Q: What chemical problem does this site pose for a binder?

A: The target is a PaaI family thioesterase from Actinomycetes, and the site is a set of strands and flanking loops where nonpolar side chains lie among acidic and basic ones. The binder, a nanobody, has to cover that mixed surface while accommodating its charges. Every structure here is a model, so each effect on binding is a prediction and not a measurement.

Q: The target sequence is: MSGFIDHIGIDGSGEHQTLRTDERHRNASGGVQGGVIATLMDTAMGRAVSEGLDEGRVAMTLQLSISYLNRAEVGDVLTGIGRVRKRSKEITFVDADVVNQDGVEVAHGTATFTSTQPR

The starting nanobody, numbered sequentially rather than by an antibody scheme, is: QVQLVESGGGLVQAGGSLRLSCAASGFTIRKSLAYWYRQAPGKEREWVAAILIKGPRTRYADSVKGRFTISRDNAKNTVYLQMNSLKPEDTAVYYCNVIRVGRNEPAQDYWGQGTQVTVSA

The two are predicted to dock like this:
Amino acid sequence: MSGFIDHIGIDGSGEHQTLRTDERHRNASGGVQGGVIATLMDTAMGRAVSEGLDEGRVAMTLQLSISYLNRAEVGDVLTGIGRVRKRSKEITFVDADVVNQDGVEVAHGTATFTSTQPR
Amino acid sequence: QVQLVESGGGLVQAGGSLRLSCAASGFTIRKSLAYWYRQAPGKEREWVAAILIKGPRTRYADSVKGRFTISRDNAKNTVYLQMNSLKPEDTAVYYCNVIRVGRNEPAQDYWGQGTQVTVSA
């Protein structure tokens, strides 16, 4: 769907977005770069928000806060799981988990989203 | 073949307790994340609680924190929701959601049929 999402390698074809991590995602310390995990999380949250929007509206991130809880290793398969906490008229509150193939919680995040019509 | 069955719902007076069960068959919950959701009539489904695979990692919606406890028993292949100090606003159909993760298969989402919880004033 997005050039950046496709470039990173996030697969959105299933029920939840996944990423098979490889050398493109390696940080300086040898683990998975935190920005990659943030991208997966934001995308998972956006998908959760979008599933409840009227046709023609798009979700936009206003604020994202992430706690990195456990190290992800290159070669891990990461899954982003977004959940709407509350929808108000203008703001949607969302949280998400990123977990690895063994169900270890790599990160947890909270966010606020708004919606708009495409320009 | 694969099935989640919720049970334990019913009618209870405010201040009371119920324990919901979500029994899985056709797959093991050992490698699964588990969630409880609820949906009141005329409202959107809302998340209630989550339990992750490893460690005692649970999270709760603010509206139930301190009153509800999610747990799992891998030997019984079952997820539980203990609901204490129930309030009329807890009235809803409660759904179990289990997500399997893995290295070589896509994440798979399973839902139960729901169990009704009714809390009278």

Every edit is to the nanobody. What happens with Ser32 to Ala, in CDR1?

A: Computed binding stays about level. Neither side chain keeps a steady contact with the target, so removing the hydroxyl appears to cost nothing. The starting design remains the running best.

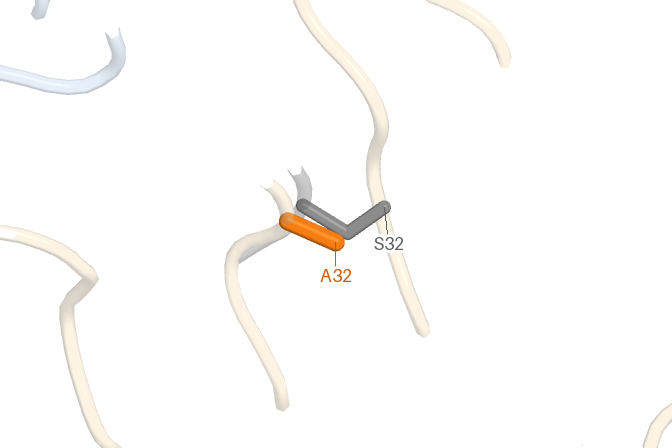
Ser32 to Ala, with the old side chain gray and the new one orange; target residues, blue in these close-ups, are too distant to be drawn here. Each close-up shows one of several predicted models, with close polar atoms joined by dashes; some don't hold up in repeat predictions, and the text doesn't count them.

Q: What about Asp109 to Glu, in CDR3?

A: This variant performs about the same in silico and is not kept. Asp109 hydrogen-bonds to target His16 and rests against target Glu15, a like charge. Glu preserves that arrangement and adds a backbone hydrogen bond to Glu15 and packing with His16, while binder Ala107 loses its His16 contact. The gains and loss may offset each other.

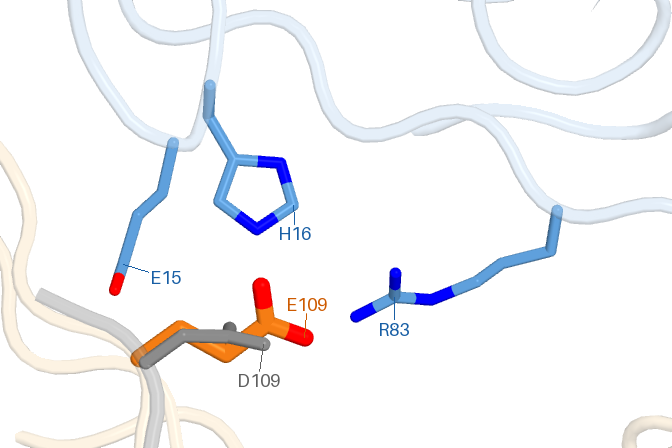
Asp109 to Glu, with target Glu15, His16 and Arg83.

Q: And Tyr35 to Arg, in CDR1?

A: Computed binding goes down sharply. Tyr35 lies against target Arg83, whereas the variant has no reliable docked position from which to read contacts. Putting a positive charge beside that arginine is a plausible cause, but only an inference. Tyr stays.

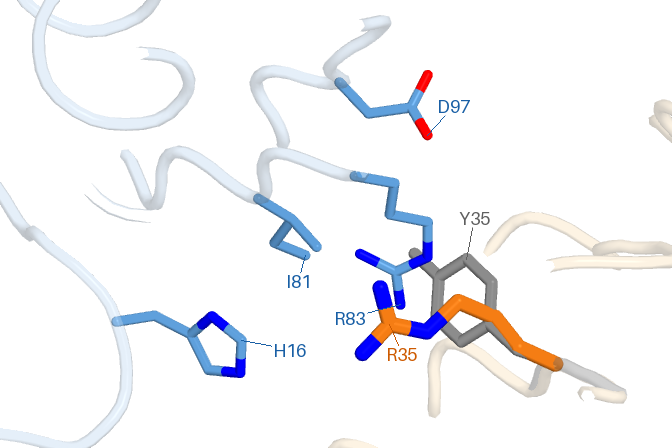
Tyr35 to Arg, with the variant laid onto the earlier design's pose near target His16, Ile81, Arg83 and Asp97.

Q: How does Arg103 to His fare, in CDR3?

A: It underperforms in silico, so Arg stays. Both residues make a backbone hydrogen bond to target Arg20 and touch target Gln101, but only Arg hydrogen-bonds to the backbone of target Gly75. His is probably too short to reach it. Binder Tyr37 and Ala107 also lose their contacts with target Arg83 and His16, respectively.

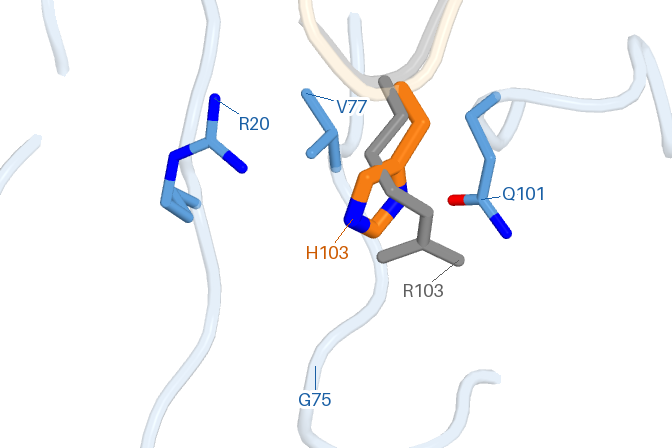
Arg103 to His, with target Arg20, Gly75, Val77 and Gln101.

Q: What does Leu52 to Phe do, in CDR2?

A: Computed binding goes up, and this variant becomes the running best. Leu touches only target Glu105, while Phe spreads across target Asp97, Val99 and Glu105. Binder Leu33 also gains contact with target Gly103. The broad ring seems to cover the valine and the neighboring acidic side chains more fully, without adding a charge.

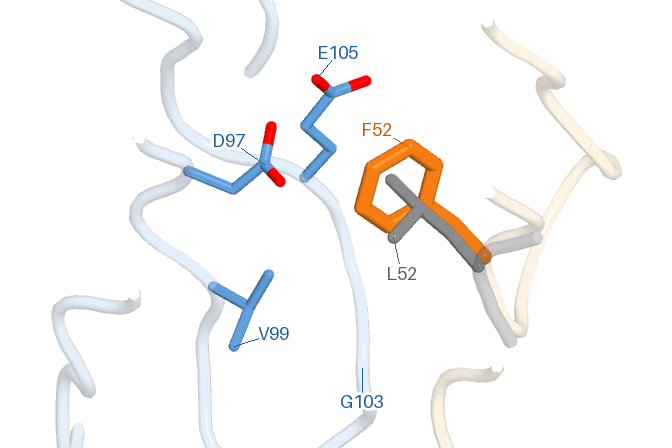
Leu52 to Phe, with target Asp97, Val99, Gly103 and Glu105.

Q: At the same position, what about Phe52 to Lys?

A: The variant underperforms by a wide margin in silico. Lys forms a salt bridge with target Asp97, but it gives up the ring's packing and comes close to the positive target Arg83. Binder Trp47 gains contact with target Arg85. The new ion pair apparently cannot repay the lost coverage and nearby repulsion, and Phe is retained.

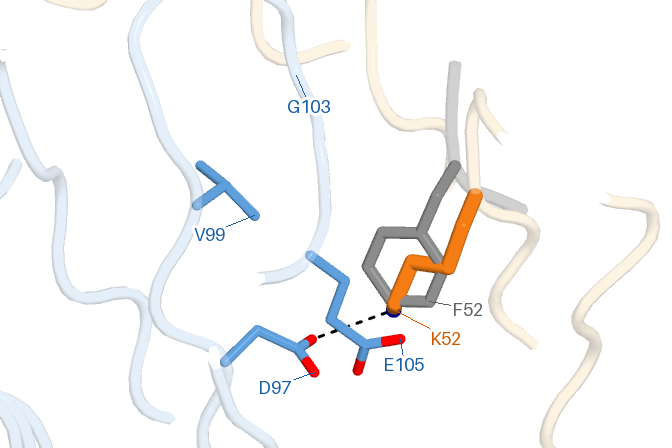
Phe52 to Lys, with target Asp97, Val99, Gly103 and Glu105.

Q: What comes of Arg57 to Thr, also in CDR2?

A: There is no clear change in computed binding. Arg57 forms a salt bridge with target Glu105 in the starting model, but in the running best it only grazes that residue and target Asn70. Thr merely brushes Glu105, so there seems to be little to lose. The edit is not carried forward.

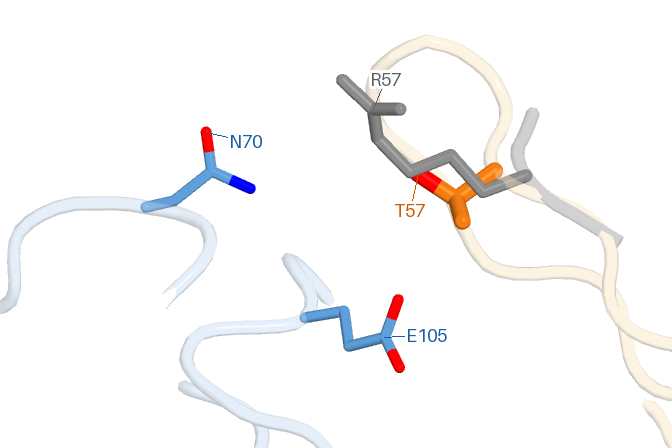
Arg57 to Thr, with target Asn70 and Glu105.

Q: And Ala107 to Pro, in CDR3?

A: It outperforms the running best in silico and takes its place, with Phe52 retained. Ala makes only glancing contact with target Thr18 and Thr79, whereas Pro sits against both and against target His16. Its ring probably fills that space while stiffening the loop. Elsewhere, binder Pro56 gains contact with target Leu69.

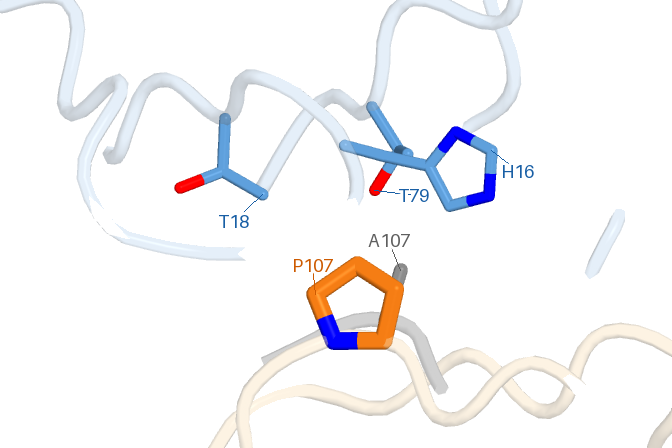
Ala107 to Pro, with target His16, Thr18 and Thr79.

Q: How does Tyr35 to Asp turn out?

A: Computed binding goes down, and the edit is dropped. In the current running best, Tyr35 rests on target Ile81 and hydrogen-bonds to target Asp97. Asp trades these for packing and a salt bridge with target Arg83. Binder Lys31 and Arg57 gain salt bridges too, but binder Leu33, Ile53 and Lys54 lose contacts with target Gly103 or Val104. This suggests that added ion pairs do not make up for the lost fit.

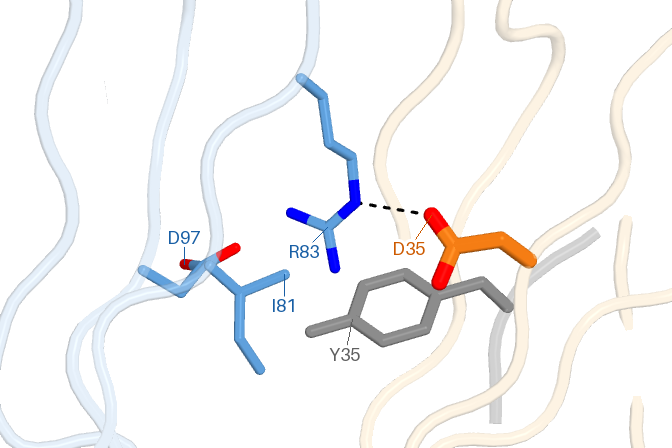
Tyr35 to Asp, with target Ile81, Arg83 and Asp97.

Q: What about Lys31 to Thr, in CDR1?

A: Computed binding is essentially unchanged, and the running best stands. Neither residue has a lasting contact with the target, so position 31, like its neighbor 32, appears to contribute little directly.

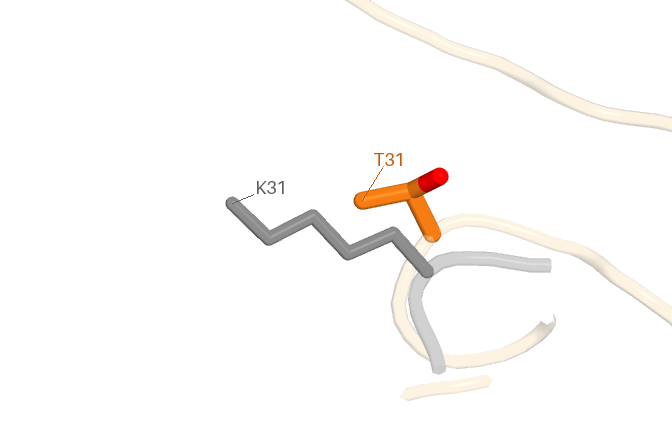
Lys31 to Thr, with no target residue near enough to be drawn.

Q: What is the effect of Arg59 to His, in CDR2?

A: In silico, the variant underperforms. Arg59 forms a salt bridge with target Glu105 and lies against target His108. His still touches both, but the salt bridge becomes a hydrogen bond, and binder Tyr35 picks up contact with target Arg83. A shorter, mostly neutral side chain is probably a weaker partner for the glutamate, so Arg stays.

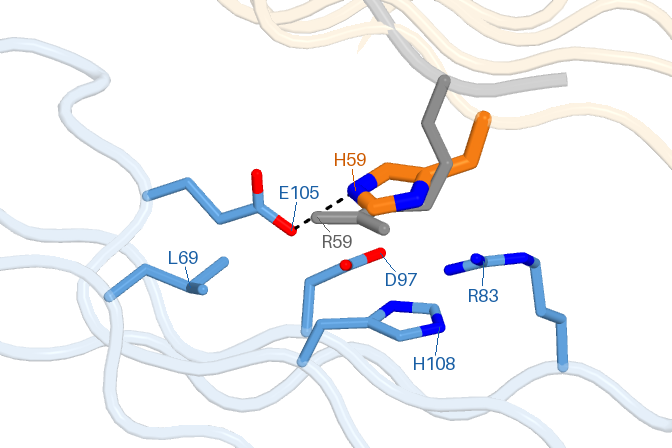
Arg59 to His, with target Leu69, Arg83, Asp97, Glu105 and His108.

Q: And Asp109 to Asn?

A: It about matches the running best in silico and is not adopted. Asn removes the like-charge pairing with target Glu15 and hydrogen-bonds to that residue, but loses the hydrogen bond to target His16. It still touches both. With Asp, Glu and Asn faring similarly, charge does not appear decisive here.

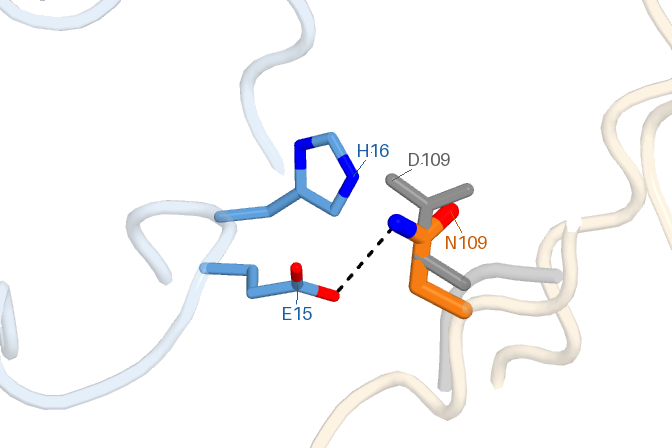
Asp109 to Asn, with target Glu15 and His16.

Q: What happens with Tyr35 to Glu?

A: Down goes computed binding, so Tyr is kept. Glu forms a salt bridge with target Arg83 in place of the tyrosine's contacts with target Ile81 and Asp97. Binder Leu33 shifts from target Gly103 to Ile81 and binder Arg57 pairs with target Glu105, while binder Ile53 and Pro56 lose their links to target Gly103 and Leu69. Since Arg, Asp and Glu all do worse, this position seems to suit a neutral aromatic ring over either charge.

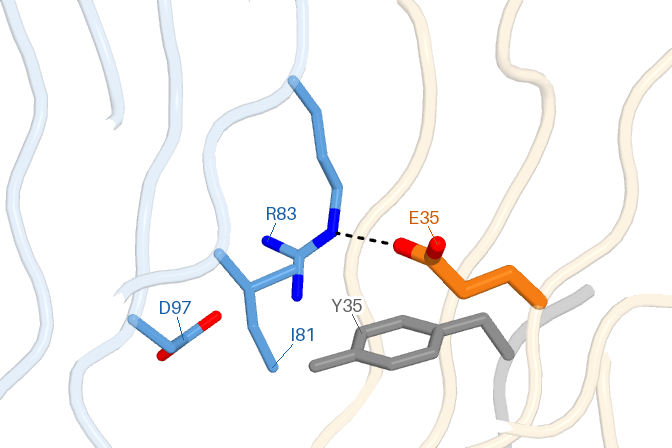
Tyr35 to Glu, with target Ile81, Arg83 and Asp97.

Q: How does Pro107 to Gly compare?

A: It underperforms in silico, and Pro remains. The ring's contacts with target His16, Thr18 and Thr79 give way to faint ones with target Glu15 and His16, and binder Tyr35 loses its hydrogen bond to target Asp97. Gly and Ala both offer less surface and more backbone freedom than Pro, and either difference could matter.

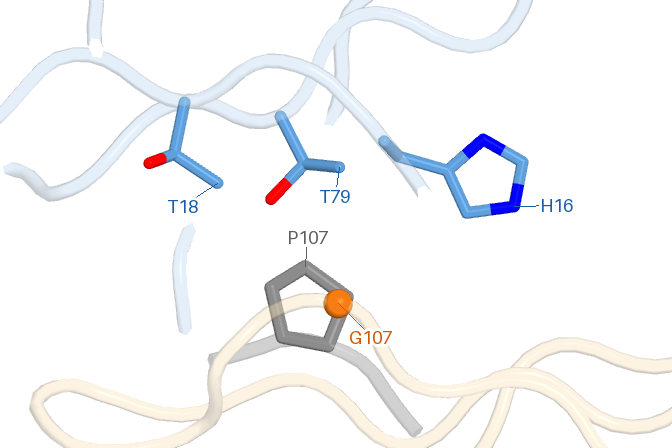
Pro107 to Gly, with target His16, Thr18 and Thr79.

Q: What about Leu33 to Arg, in CDR1?

A: Computed binding goes down steeply, and the edit is discarded. Leu33 covers target Val99 and Gly103. Arg still touches Val99 and forms a salt bridge with target Asp97, but approaches the like charge of target Arg83. Binder Tyr35 loses its contacts with target Ile81 and Asp97, and binder Phe52 comes off Val99. Although binder Arg57 gains a salt bridge, the long, charged newcomer seems to disrupt a closely fitted cluster.

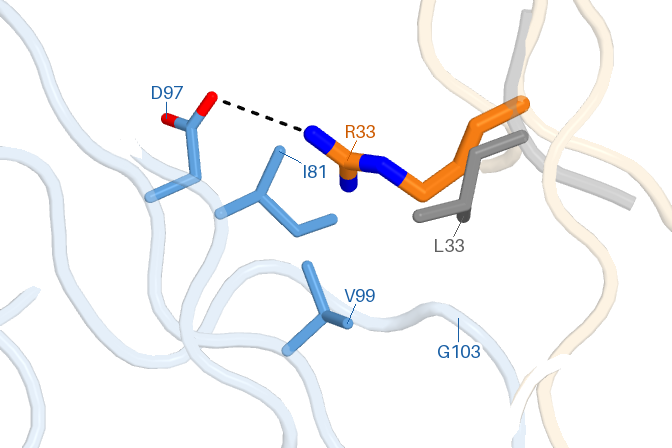
Leu33 to Arg, with target Ile81, Asp97, Val99 and Gly103.

Q: What does Arg59 to Lys do?

A: This variant underperforms in silico and is set aside. Lys forms salt bridges with target Asp97 and Glu105, and hydrogen-bonds to target His108 instead of lying against it. It also nears target Arg83, while binder Arg57 engages Glu105 and binder Pro56 leaves target Leu69. The contacts give no single clear cause. Taken with the His variant, the result suggests that arginine's combination of charge, reach and a flat end group matters.

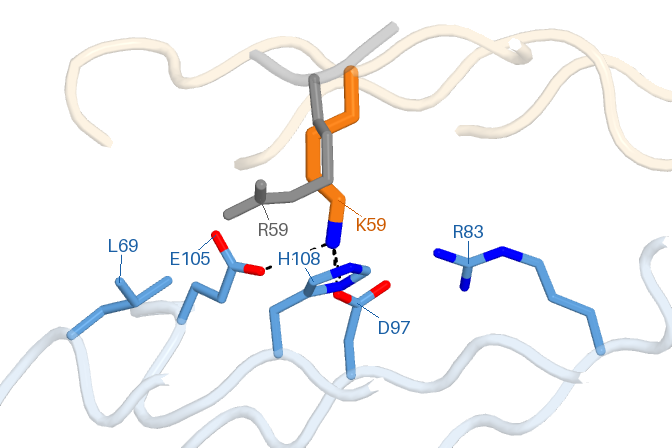
Arg59 to Lys, with target Leu69, Arg83, Asp97, Glu105 and His108.

Q: And Phe52 to Asn?

A: Computed binding goes down by a large amount, so Phe stays. Asn offers only a hydrogen bond to target Glu105 where the ring spanned target Asp97, Val99 and Glu105. Binder Leu33 loses target Gly103, binder Tyr35 moves from target Ile81 and Asp97 to Arg83, and binder Trp47 gains target Arg85. Across Leu, Phe, Lys and Asn, broad nonpolar coverage looks like the best explanation.

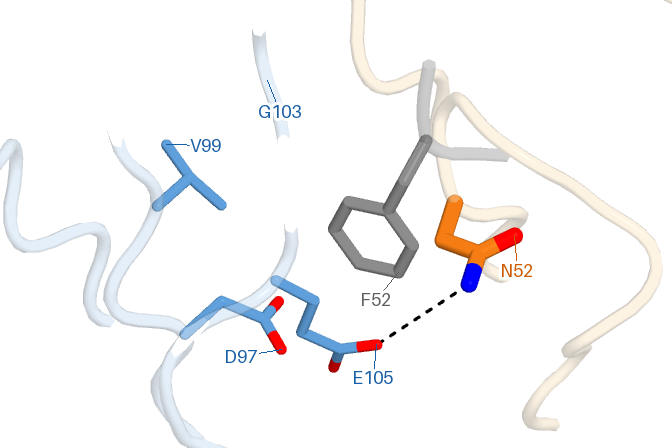
Phe52 to Asn, with target Asp97, Val99, Gly103 and Glu105.

Q: How does Pro56 to Tyr fare, in CDR2?

A: The variant underperforms the running best in silico and is not kept. Pro56 touches target Leu69, but Tyr finds no stable partner despite its size. The backbone hydrogen bond between binder Ile53 and target Gly103 also disappears, so proline may help hold CDR2 in shape.

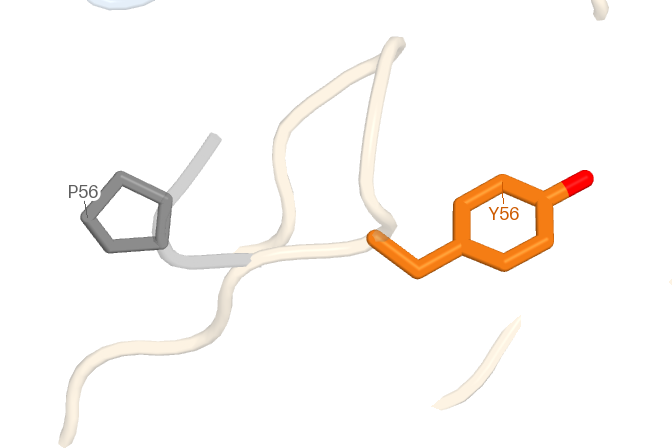
Pro56 to Tyr, with the old binder laid onto the new pose and no target residue close enough to be drawn.

Q: What about Lys54 to Asn, in the same loop?

A: Computed binding goes down, and Lys is retained. Both residues touch target Val104, so the local contact does not explain the drop. Binder Tyr35, Ile53 and Pro56 lose their links to target Ile81, Gly103 and Leu69, respectively, while binder Arg57 gains a salt bridge with target Glu105. A small shift in how the nanobody sits may be responsible.

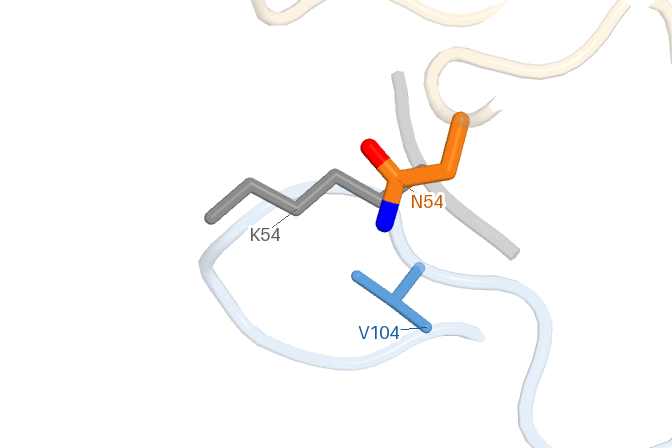
Lys54 to Asn, with target Val104.

Q: Which design is best overall?

A: The one carrying Leu52 to Phe and Ala107 to Pro. It far outperforms the starting design in silico, and its interface is predicted with confidence.

Its sequence is: QVQLVESGGGLVQAGGSLRLSCAASGFTIRKSLAYWYRQAPGKEREWVAAIFIKGPRTRYADSVKGRFTISRDNAKNTVYLQMNSLKPEDTAVYYCNVIRVGRNEPPQDYWGQGTQVTVSA

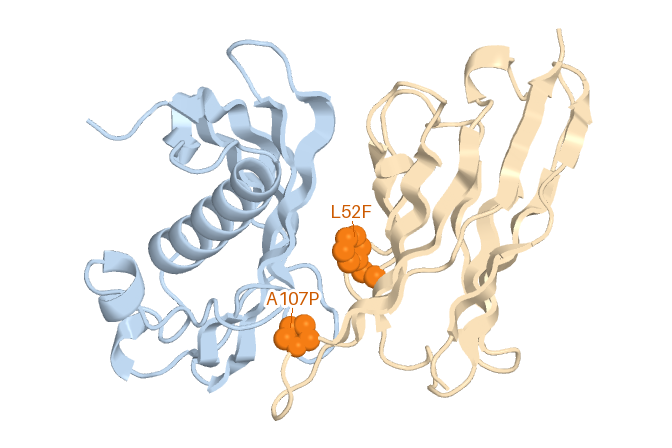
The whole final complex, with the target pale blue, the binder pale orange and the side chains that differ from the start as orange spheres.

Q: What does this target want from a binder?

A: The predictions favor an uncharged cluster over target Ile81, Asp97 and Val99: a nonpolar Leu at binder position 33, a hydrogen-bonding aromatic Tyr at 35 and a broad Phe ring at 52. In CDR3, they favor a compact Pro107 against target His16, Thr18 and Thr79, and a long Arg103 reaching the backbone of target Gly75. In CDR2, they favor Arg59 beside target Glu105 and His108, along with Lys54 and Pro56. Binder positions 31, 32, 57 and 109 tolerate the substitutions tried.

The predictions argue against shrinking the side chains at binder positions 52 and 107, and against trading the cluster's packing for salt bridges. Above all, they disfavor positive charges at binder positions 33, 35 and 52, where the attraction of target Asp97 comes with target Arg83 close by.